Engineer: The target is a tautomerase enzyme from Candidatus Prometheoarchaeum syntrophicum: MTIIETGIIFKEKSLCKVYFKSSKEILGEDERSFLTKTIGVLAKSDFGDKIHKFSMGANKILIKLKDLIVIDEDTKEKSHSPLIIYCIAGKKTDQNQVNKCMDETITQFLAQFSIIDFASKEPNKFSAFNEQLKKNFHEIASRPEDRFKSILF

The starting nanobody, numbered sequentially along its chain, is: QVQLQESGGGLEQPGGSLRLSCATSGVISGIIAMGWYRQAPGKQRELVATFFKYEGAHYADFVEGRFTISRDNAKNTVYLQMNGLRPEDTAVYYCHALRLDRRTGDVNQYWGQGTQVTVSS

A model of the two together, with the target as the first chain:
Amino acid sequence: MTIIETGIIFKEKSLCKVYFKSSKEILGEDERSFLTKTIGVLAKSDFGDKIHKFSMGANKILIKLKDLIVIDEDTKEKSHSPLIIYCIAGKKTDQNQVNKCMDETITQFLAQFSIIDFASKEPNKFSAFNEQLKKNFHEIASRPEDRFKSILF
Amino acid sequence: QVQLQESGGGLEQPGGSLRLSCATSGVISGIIAMGWYRQAPGKQRELVATFFKYEGAHYADFVEGRFTISRDNAKNTVYLQMNGLRPEDTAVYYCHALRLDRRTGDVNQYWGQGTQVTVSS
């Protein structure tokens, strides 16, 4: 299974992103914009904890929404805003393994950061979490030979 | 099942105009985006324009303001107004739709059969 990219988004802002390929192997600009707008529509169309899957070119895109409740400090009104994790993977994607990695990653992220942090304008607020992102998905990104050896034994 | 039917292709002169239409039928609830791709002979299919629910229109860079995508919600039809046509716009143009299946969470893609646009050199 080939993992190309994973990232975390809140309110149209990329909080974390990791490439498992060089930056020149990522989506083209039109494909990137298409992905970003698709995520925006899903965030506005569907509430609650949801998983979405679609194909884009030769890639599979998995998107998980974690519904968060935001309380406005001035009005005390509640609103729903999803924290979004996505994974761009190759054609032969084990969705269960990717879903487990996304669930673990979201749990770890929310243990470390709160909604107050998501509004931060500090440019490196979340950059340390990029290493955790890379670590969490590294195992499934690099396992074709391990899977083959497991079948033989 | 979403069914897409293109119309409005044809032969045009450089600098001319065409208007493509794409009618949708079948299960239209849950459509979150509609748009156009094109494929010239010997080339890969490429994005032209997409209209996203809530997020507006996106155009590929090569469009350079010459094409406009629009939607008539009452007719479940998307249009591509193509102005300032060039010989390099010669291609088969495919209607494309994204539909969110809320029961499964899948975002499915649907394609029309295509309509030929030819711009004389």
């Amino acid at each position: 299974m080939t993992i190309i990219e994973t990232g975390i988004i809140f309110k149209e802002k990329s909080l974390c992103k990791v490439y498992f390929k060089s930056s020149k192997e990522i989506l083209g600009e039109d494909e990137r914009s298409f992905l970003t707008k698709t995520i925006g529509v899903l965030a506005k169309s569907d509430f609650g904890d949801k998983i979405h899957k679609f194909s884009m070119g030769a890639n599979k895109i998995l998107i998980k929404l974690k519904d968060l409740i935001v309380i406005d400090e001035d009005t005390k009104e509640k609103s729903h805003s999803p924290l979004i994790i996505y994974c761009i993977a190759g054609k032969k994607t084990d969705q269960n393994q990717v879903n487990k990695c996304m669930d673990e990653t979201i749990t770890q992220f929310l243990a470390q950061f709160s909604i107050i942090d998501f509004a931060s304008k500090e440019p490196n607020k979340f950059s340390a979490f990029n290493e955790q992102l890379k670590k969490n998905f590294h195992e499934i990104a690099s396992r074709p030979e391990d899977r083959f050896k497991s079948i033989l034994f | 099942q979403v069914q897409l039917q293109e119309s409005g292709g044809g032969l045009e002169q450089p600098g001319g105009s065409l208007r493509l239409s794409c009618a949708t039928s079948g299960v239209i609830s849950g459509i979150i985006a509609m748009g156009w791709y094109r494929q010239a002979p010997g080339k890969q299919r490429e994005l032209v324009a997409t209209f996203f629910k809530y997020e507006g229109a996106h155009y590929a860079d090569f469009v350079e303001g010459r094409f406009t995508i629009s939607r008539d919600n009452a007719k479940n039809t998307v249009y591509l107004q193509m102005n300032g046509l060039r010989p390099e716009d010669t291609a088969v143009y495919y209607c494309h739709a994204l539909r969110l299946d809320r029961r499964t969470g899948d975002v499915n893609q649907y394609w029309g059969q295509g309509t030929q646009v030819t711009v004389s050199s």

Analyst: Every structure and binding outcome here is computed, not measured.

Engineer: The first step is E55L+D106Q. What happens?

Analyst: Predicted affinity decreases sharply. In the starting design, E55 in CDR2 forms a salt bridge with target K44, and D106 in CDR3 forms one with target K53. Both charges disappear, which may explain the loss, but the variant's placement is too uncertain to read new contacts.

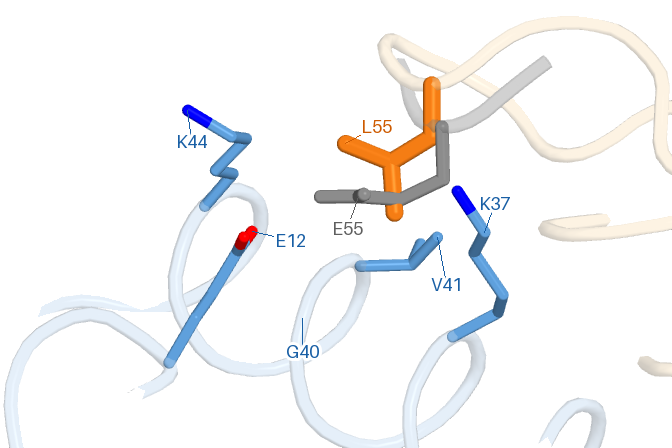
E55L is shown near E12, K37, G40, V41 and K44, with the old side chain gray, the new one orange and target residues blue. Only one of the repeated predictions is pictured each time, with dashes for its possible hydrogen bonds; the text counts only contacts that most of the models share.

Engineer: What about L100Y+R102L, both in CDR3?

Analyst: The predicted effect is strongly negative. Y100 keeps leucine's contacts with target L42 and H52, reaches F47 and hydrogen-bonds to H52. L102 trades arginine's hydrogen bond to the target's S45 backbone for contact with F47 and a backbone bond to K50. These added contacts don't explain the decline.

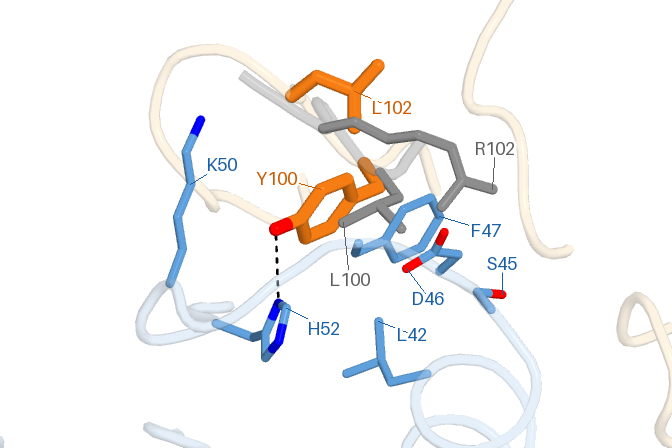
L100Y+R102L is shown with target L42, S45, D46, F47, K50 and H52.

Engineer: And E55D+L100F?

Analyst: It is predicted to bind far more weakly, and the modeled arrangement is unreliable. Aspartate keeps the charge but may be too short to reach target K44, while phenylalanine may be too bulky beside target L42 and H52. Either could be responsible.

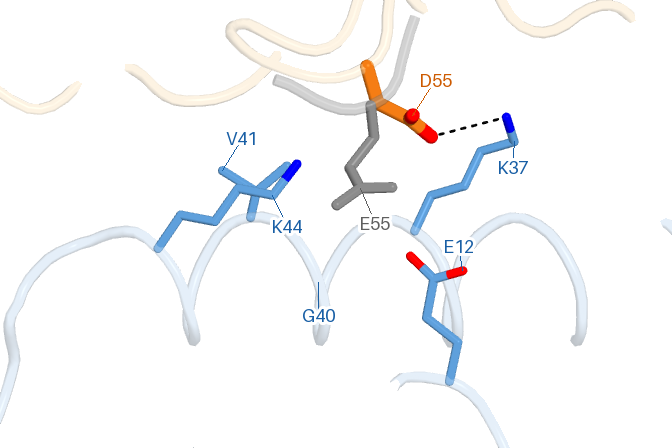
E55D is shown with target E12, K37, G40, V41 and K44.

Engineer: How does F52Y+E55F, in CDR2, fare?

Analyst: It is computed to be unfavorable. The binder's F52 lies against F34, K37, T38 and V41 on a target helix, whereas tyrosine retains only K37. F55 covers much the same surface as glutamate but cannot form the K44 salt bridge. Both losses plausibly contribute.

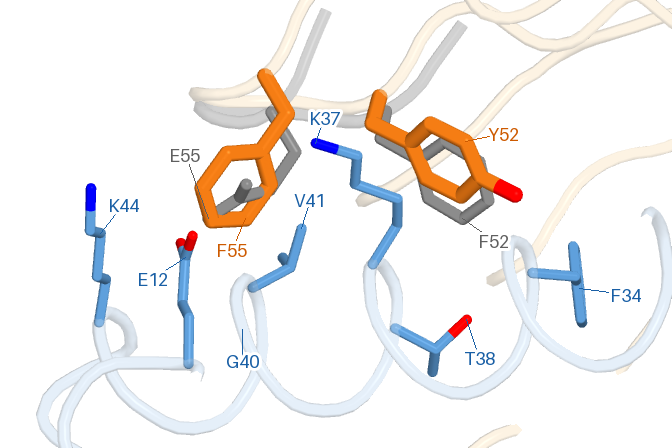
F52Y+E55F is shown with target E12, F34, K37, T38, G40, V41 and K44.

Engineer: What does R102Q+D106Q do?

Analyst: Predicted affinity decreases. Q102 loses the hydrogen bond to target S45 and only grazes that loop. Q106 still meets target K53, but through a backbone hydrogen bond in place of the salt bridge. Neutral amides seem poor substitutes for at least one of these charges.

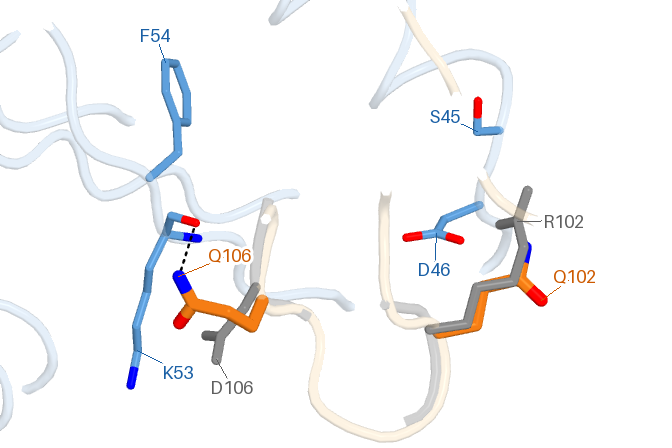
R102Q+D106Q is shown with target S45, D46, K53 and F54.

Engineer: Suppose the only swap is Y54F, in CDR2.

Analyst: The predicted effect is neutral, so the starting design stays. Either ring rests against target K44, suggesting that the hydroxyl contributes little.

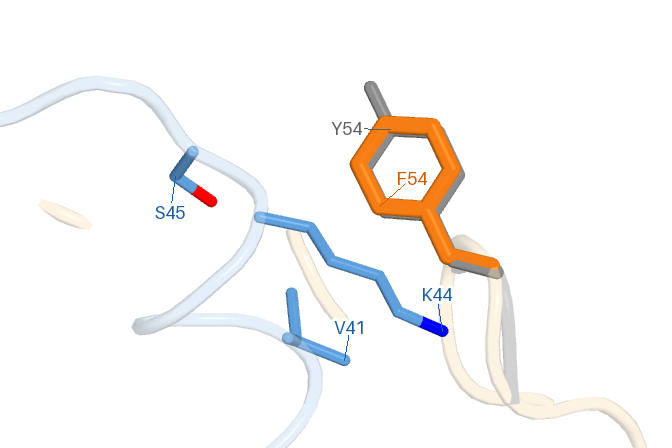
Y54F is shown with target V41, K44 and S45.

Engineer: What comes of Y59F+R102K?

Analyst: Predicted affinity increases, making this the best design so far. K102 exchanges arginine's bond to target S45 for a salt bridge with D46. Position 59 in CDR2 goes from brushing target D30 to having no consistent partner. Meanwhile, binder L47 and H58 gain contacts with D30, and binder Y54 with V41. The new charge pair is a plausible cause, but neither swap is isolated.

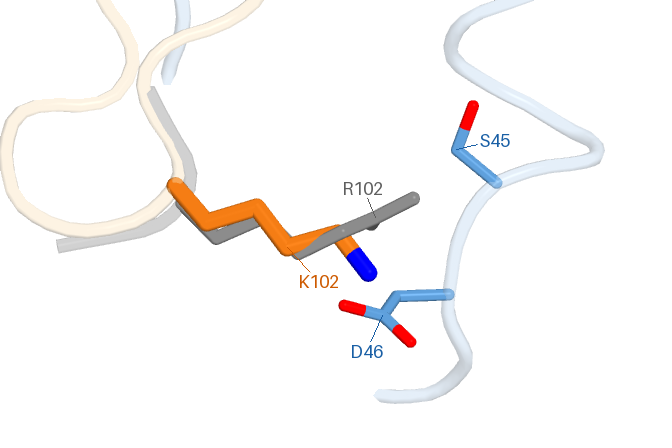
R102K is shown with target S45 and D46.

Engineer: With both carried forward, what about Y54Q+T104N?

Analyst: Predicted affinity is essentially unchanged, and neither swap is kept. Glutamine gives up the ring's contact with target V41 and only skims K44. Position 104 in CDR3 remains at the fringe of target I51. Both positions appear tolerant.

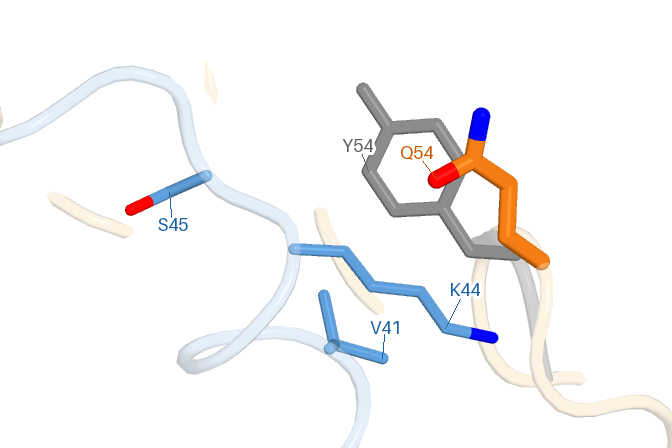
Y54Q is shown with target V41, K44 and S45.

Engineer: And L98Y+L100V, in CDR3?

Analyst: The computed effect is again neutral, so the best design so far stands. Y98 meets target F34 as leucine does, while the smaller V100 leaves target L42 and H52 for F47. Binder I32 also reaches F47, but binder H96 loses F34 and V107 loses L42. Gains and losses may cancel.

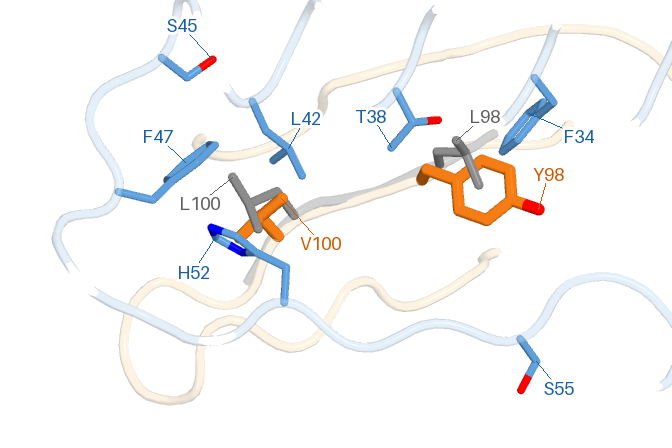
L98Y+L100V is shown with target F34, T38, L42, S45, F47, H52 and S55.

Engineer: What does L98F do alone?

Analyst: The predicted effect is negative. The ring keeps target F34 and reaches target F54 on a strand, while binder V107 loses L42. The extra bulk may disturb neighboring packing, though the contacts give no clear explanation.

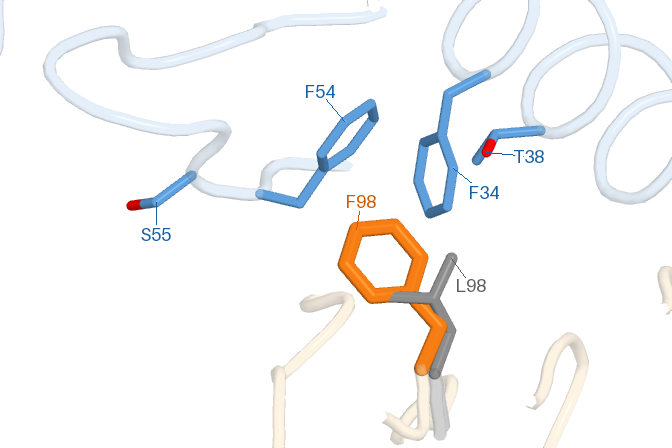
L98F is shown with target F34, T38, F54 and S55.

Engineer: How about H58M, in CDR2?

Analyst: This variant is predicted to bind more tightly and becomes the best design so far. Histidine hydrogen-bonds to target D30 and S33 and touches K37. Methionine forfeits those bonds but lies along all of these residues and F34 too. A flexible, nonpolar chain seems to suit this helix face, even though binder L47 and H96 lose contacts.

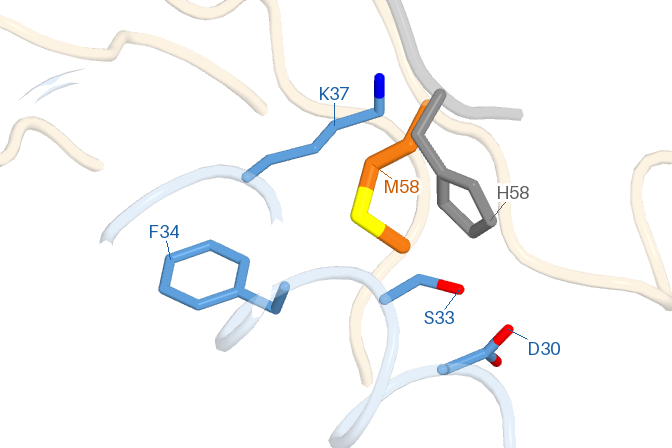
H58M is shown with target D30, S33, F34 and K37.

Engineer: Building on that, what happens with F52L+M58F?

Analyst: It is computed to be highly unfavorable. L52 loses target T38, while F58 touches the same residues as methionine. Binder E55 also loses contact with target G40 and K37, including its backbone hydrogen bond. A smaller side chain at 52 and a rigid one at 58 may seat CDR2 less well.

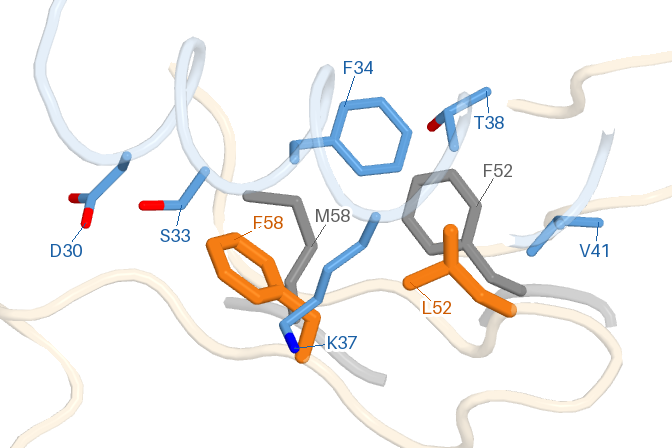
F52L+M58F is shown with target D30, S33, F34, K37, T38 and V41.

Engineer: And L98F+Q109H, both in CDR3?

Analyst: The predicted effect is positive, and this is now the best design so far. F98 extends from target F34 to T38 and F54. H109 keeps glutamine's hydrogen bond to the target's S55 backbone and also nestles against that residue. Binder H96 regains F34, although T50 loses it and L100 and V107 lose L42.

Since L98F alone is computed to be unfavorable before M58 is present, H109 may supply the gain, or the ring may fit better with its new neighbors.

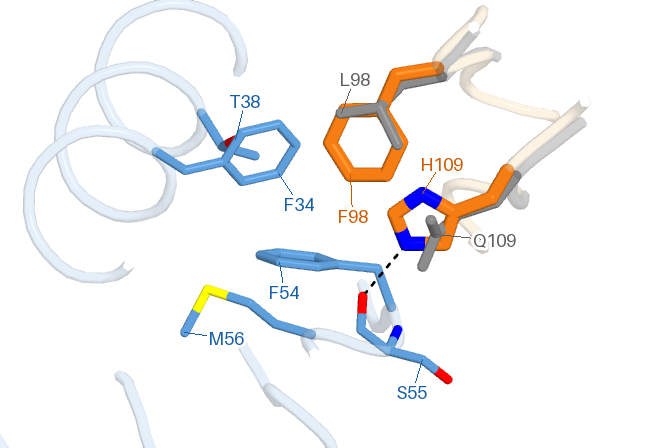
L98F+Q109H is shown with target F34, T38, F54, S55 and M56.

Engineer: What if M58H+F98L restores those original residues while H109 stays?

Analyst: Predicted affinity decreases, so M58 and F98 remain. H58 recovers its hydrogen bonds to target D30 and S33 but leaves F34, and L98 loses target T38 and F54. H109 also fits less closely against S55. This supports the value of nonpolar coverage around F34, without separating the swaps.

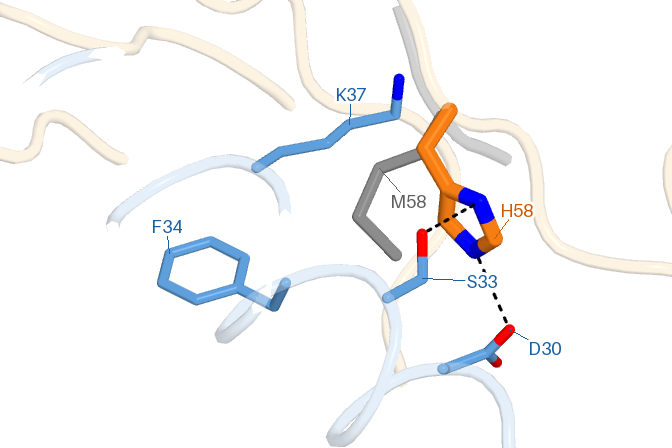
M58H is shown with target D30, S33, F34 and K37.

Engineer: What about F52K+D106N?

Analyst: It is predicted to bind much more weakly, with no dependable placement on the target. Lysine puts a positive charge where the ring meets a largely nonpolar patch beside target K37, and asparagine cannot form the salt bridge to target K53. Both are plausible penalties.

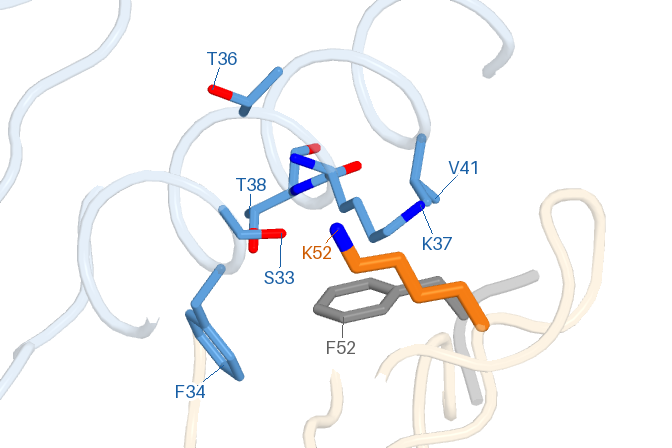
F52K is shown with the variant overlaid on the earlier design's pose, near target S33, F34, T36, K37, T38 and V41.

Engineer: How does F52E+F59M compare?

Analyst: The predicted effect is strongly negative, and the binder shifts position. E52 forms a salt bridge with target K37 but gives up the ring's contacts with F34, T38 and V41, while binder E55 loses its backbone bond to K37. M59 has no lasting partner. The new charge pair apparently cannot replace the lost packing.

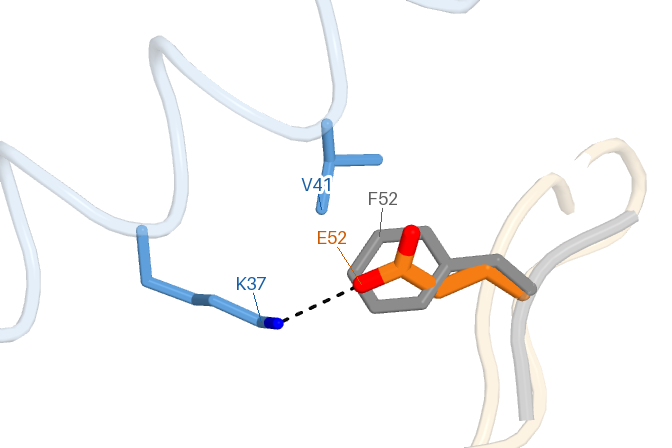
F52E is shown with the old binder overlaid on the new pose, near target K37 and V41.

Engineer: And F52E by itself?

Analyst: Predicted affinity again decreases steeply. The binder moves, leaving glutamate only glancing contact with target V41 and K44. This swap is enough to do the damage, suggesting that the ring anchors CDR2 on the helix.

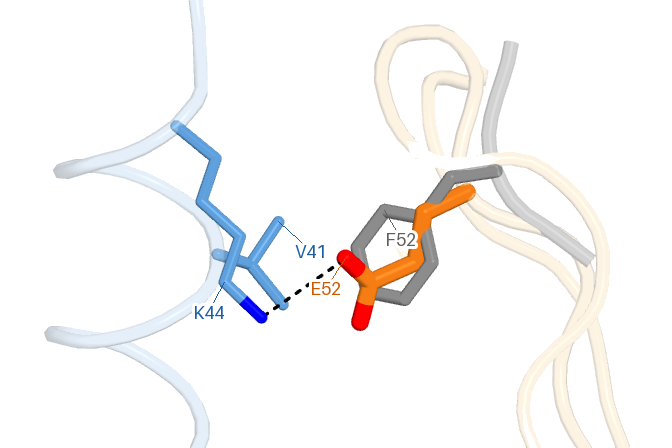
F52E is shown with the old binder overlaid on the new pose, near target V41 and K44.

Engineer: What does F52V+T104S give?

Analyst: It is computed to be unfavorable. Valine keeps target F34 and K37 but misses T38 and V41, and binder E55 again loses its backbone bond. S104 stays peripheral, near target K50 and I51. Being nonpolar is probably not enough at 52 without the ring's size and shape.

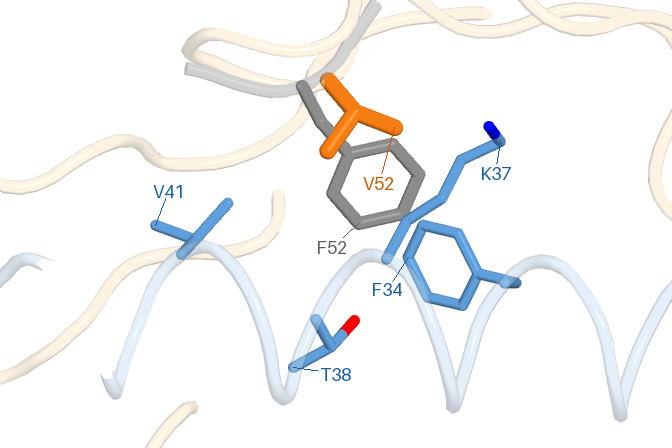
F52V is shown with target F34, K37, T38 and V41.

Engineer: Which design is best overall?

Analyst: The one carrying H58M+Y59F+L98F+R102K+Q109H. It is predicted to bind far more tightly than the start, with a confidently modeled interface. Its sequence is: QVQLQESGGGLEQPGGSLRLSCATSGVISGIIAMGWYRQAPGKQRELVATFFKYEGAMFADFVEGRFTISRDNAKNTVYLQMNGLRPEDTAVYYCHAFRLDKRTGDVNHYWGQGTQVTVSS

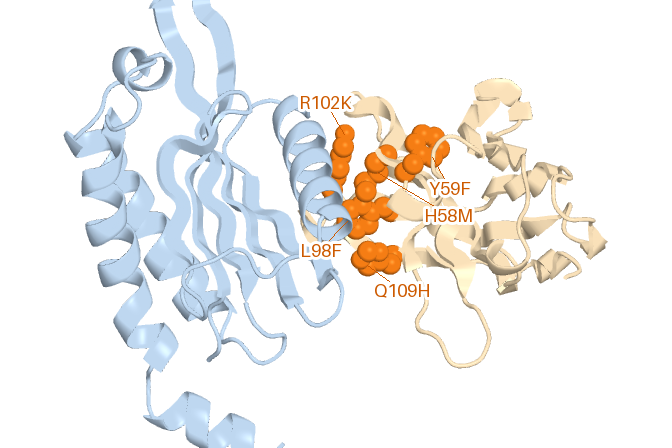
The whole final complex is shown with the target pale blue, the binder pale orange and side chains that differ from the start as orange spheres.

Engineer: So what does this target want from a binder?

Analyst: The predictions favor nonpolar coverage of the target helix around F34, T38 and V41. Phenylalanine at binder position 52 appears central, since every variant replacing it fares worse. Methionine suits position 58, and phenylalanine suits 98 in the company of M58 and H109.

They also favor keeping binder E55 and D106 opposite target K44 and K53, although these acids are only ever changed alongside other swaps. CDR3 holds a target strand through hydrogen bonds from G105, V107 and H109 to H52, K53 and S55. Lysine at 102 is favored together with F59, but its salt bridge to target D46 is not evident in the final model.

Binder positions 54 and 104 look forgiving. The predictions argue against charged or smaller residues at 52 and against losing either acid, and they give reason for caution with aromatic bulk at 100. Extra contacts alone are no guarantee of a better predicted fit.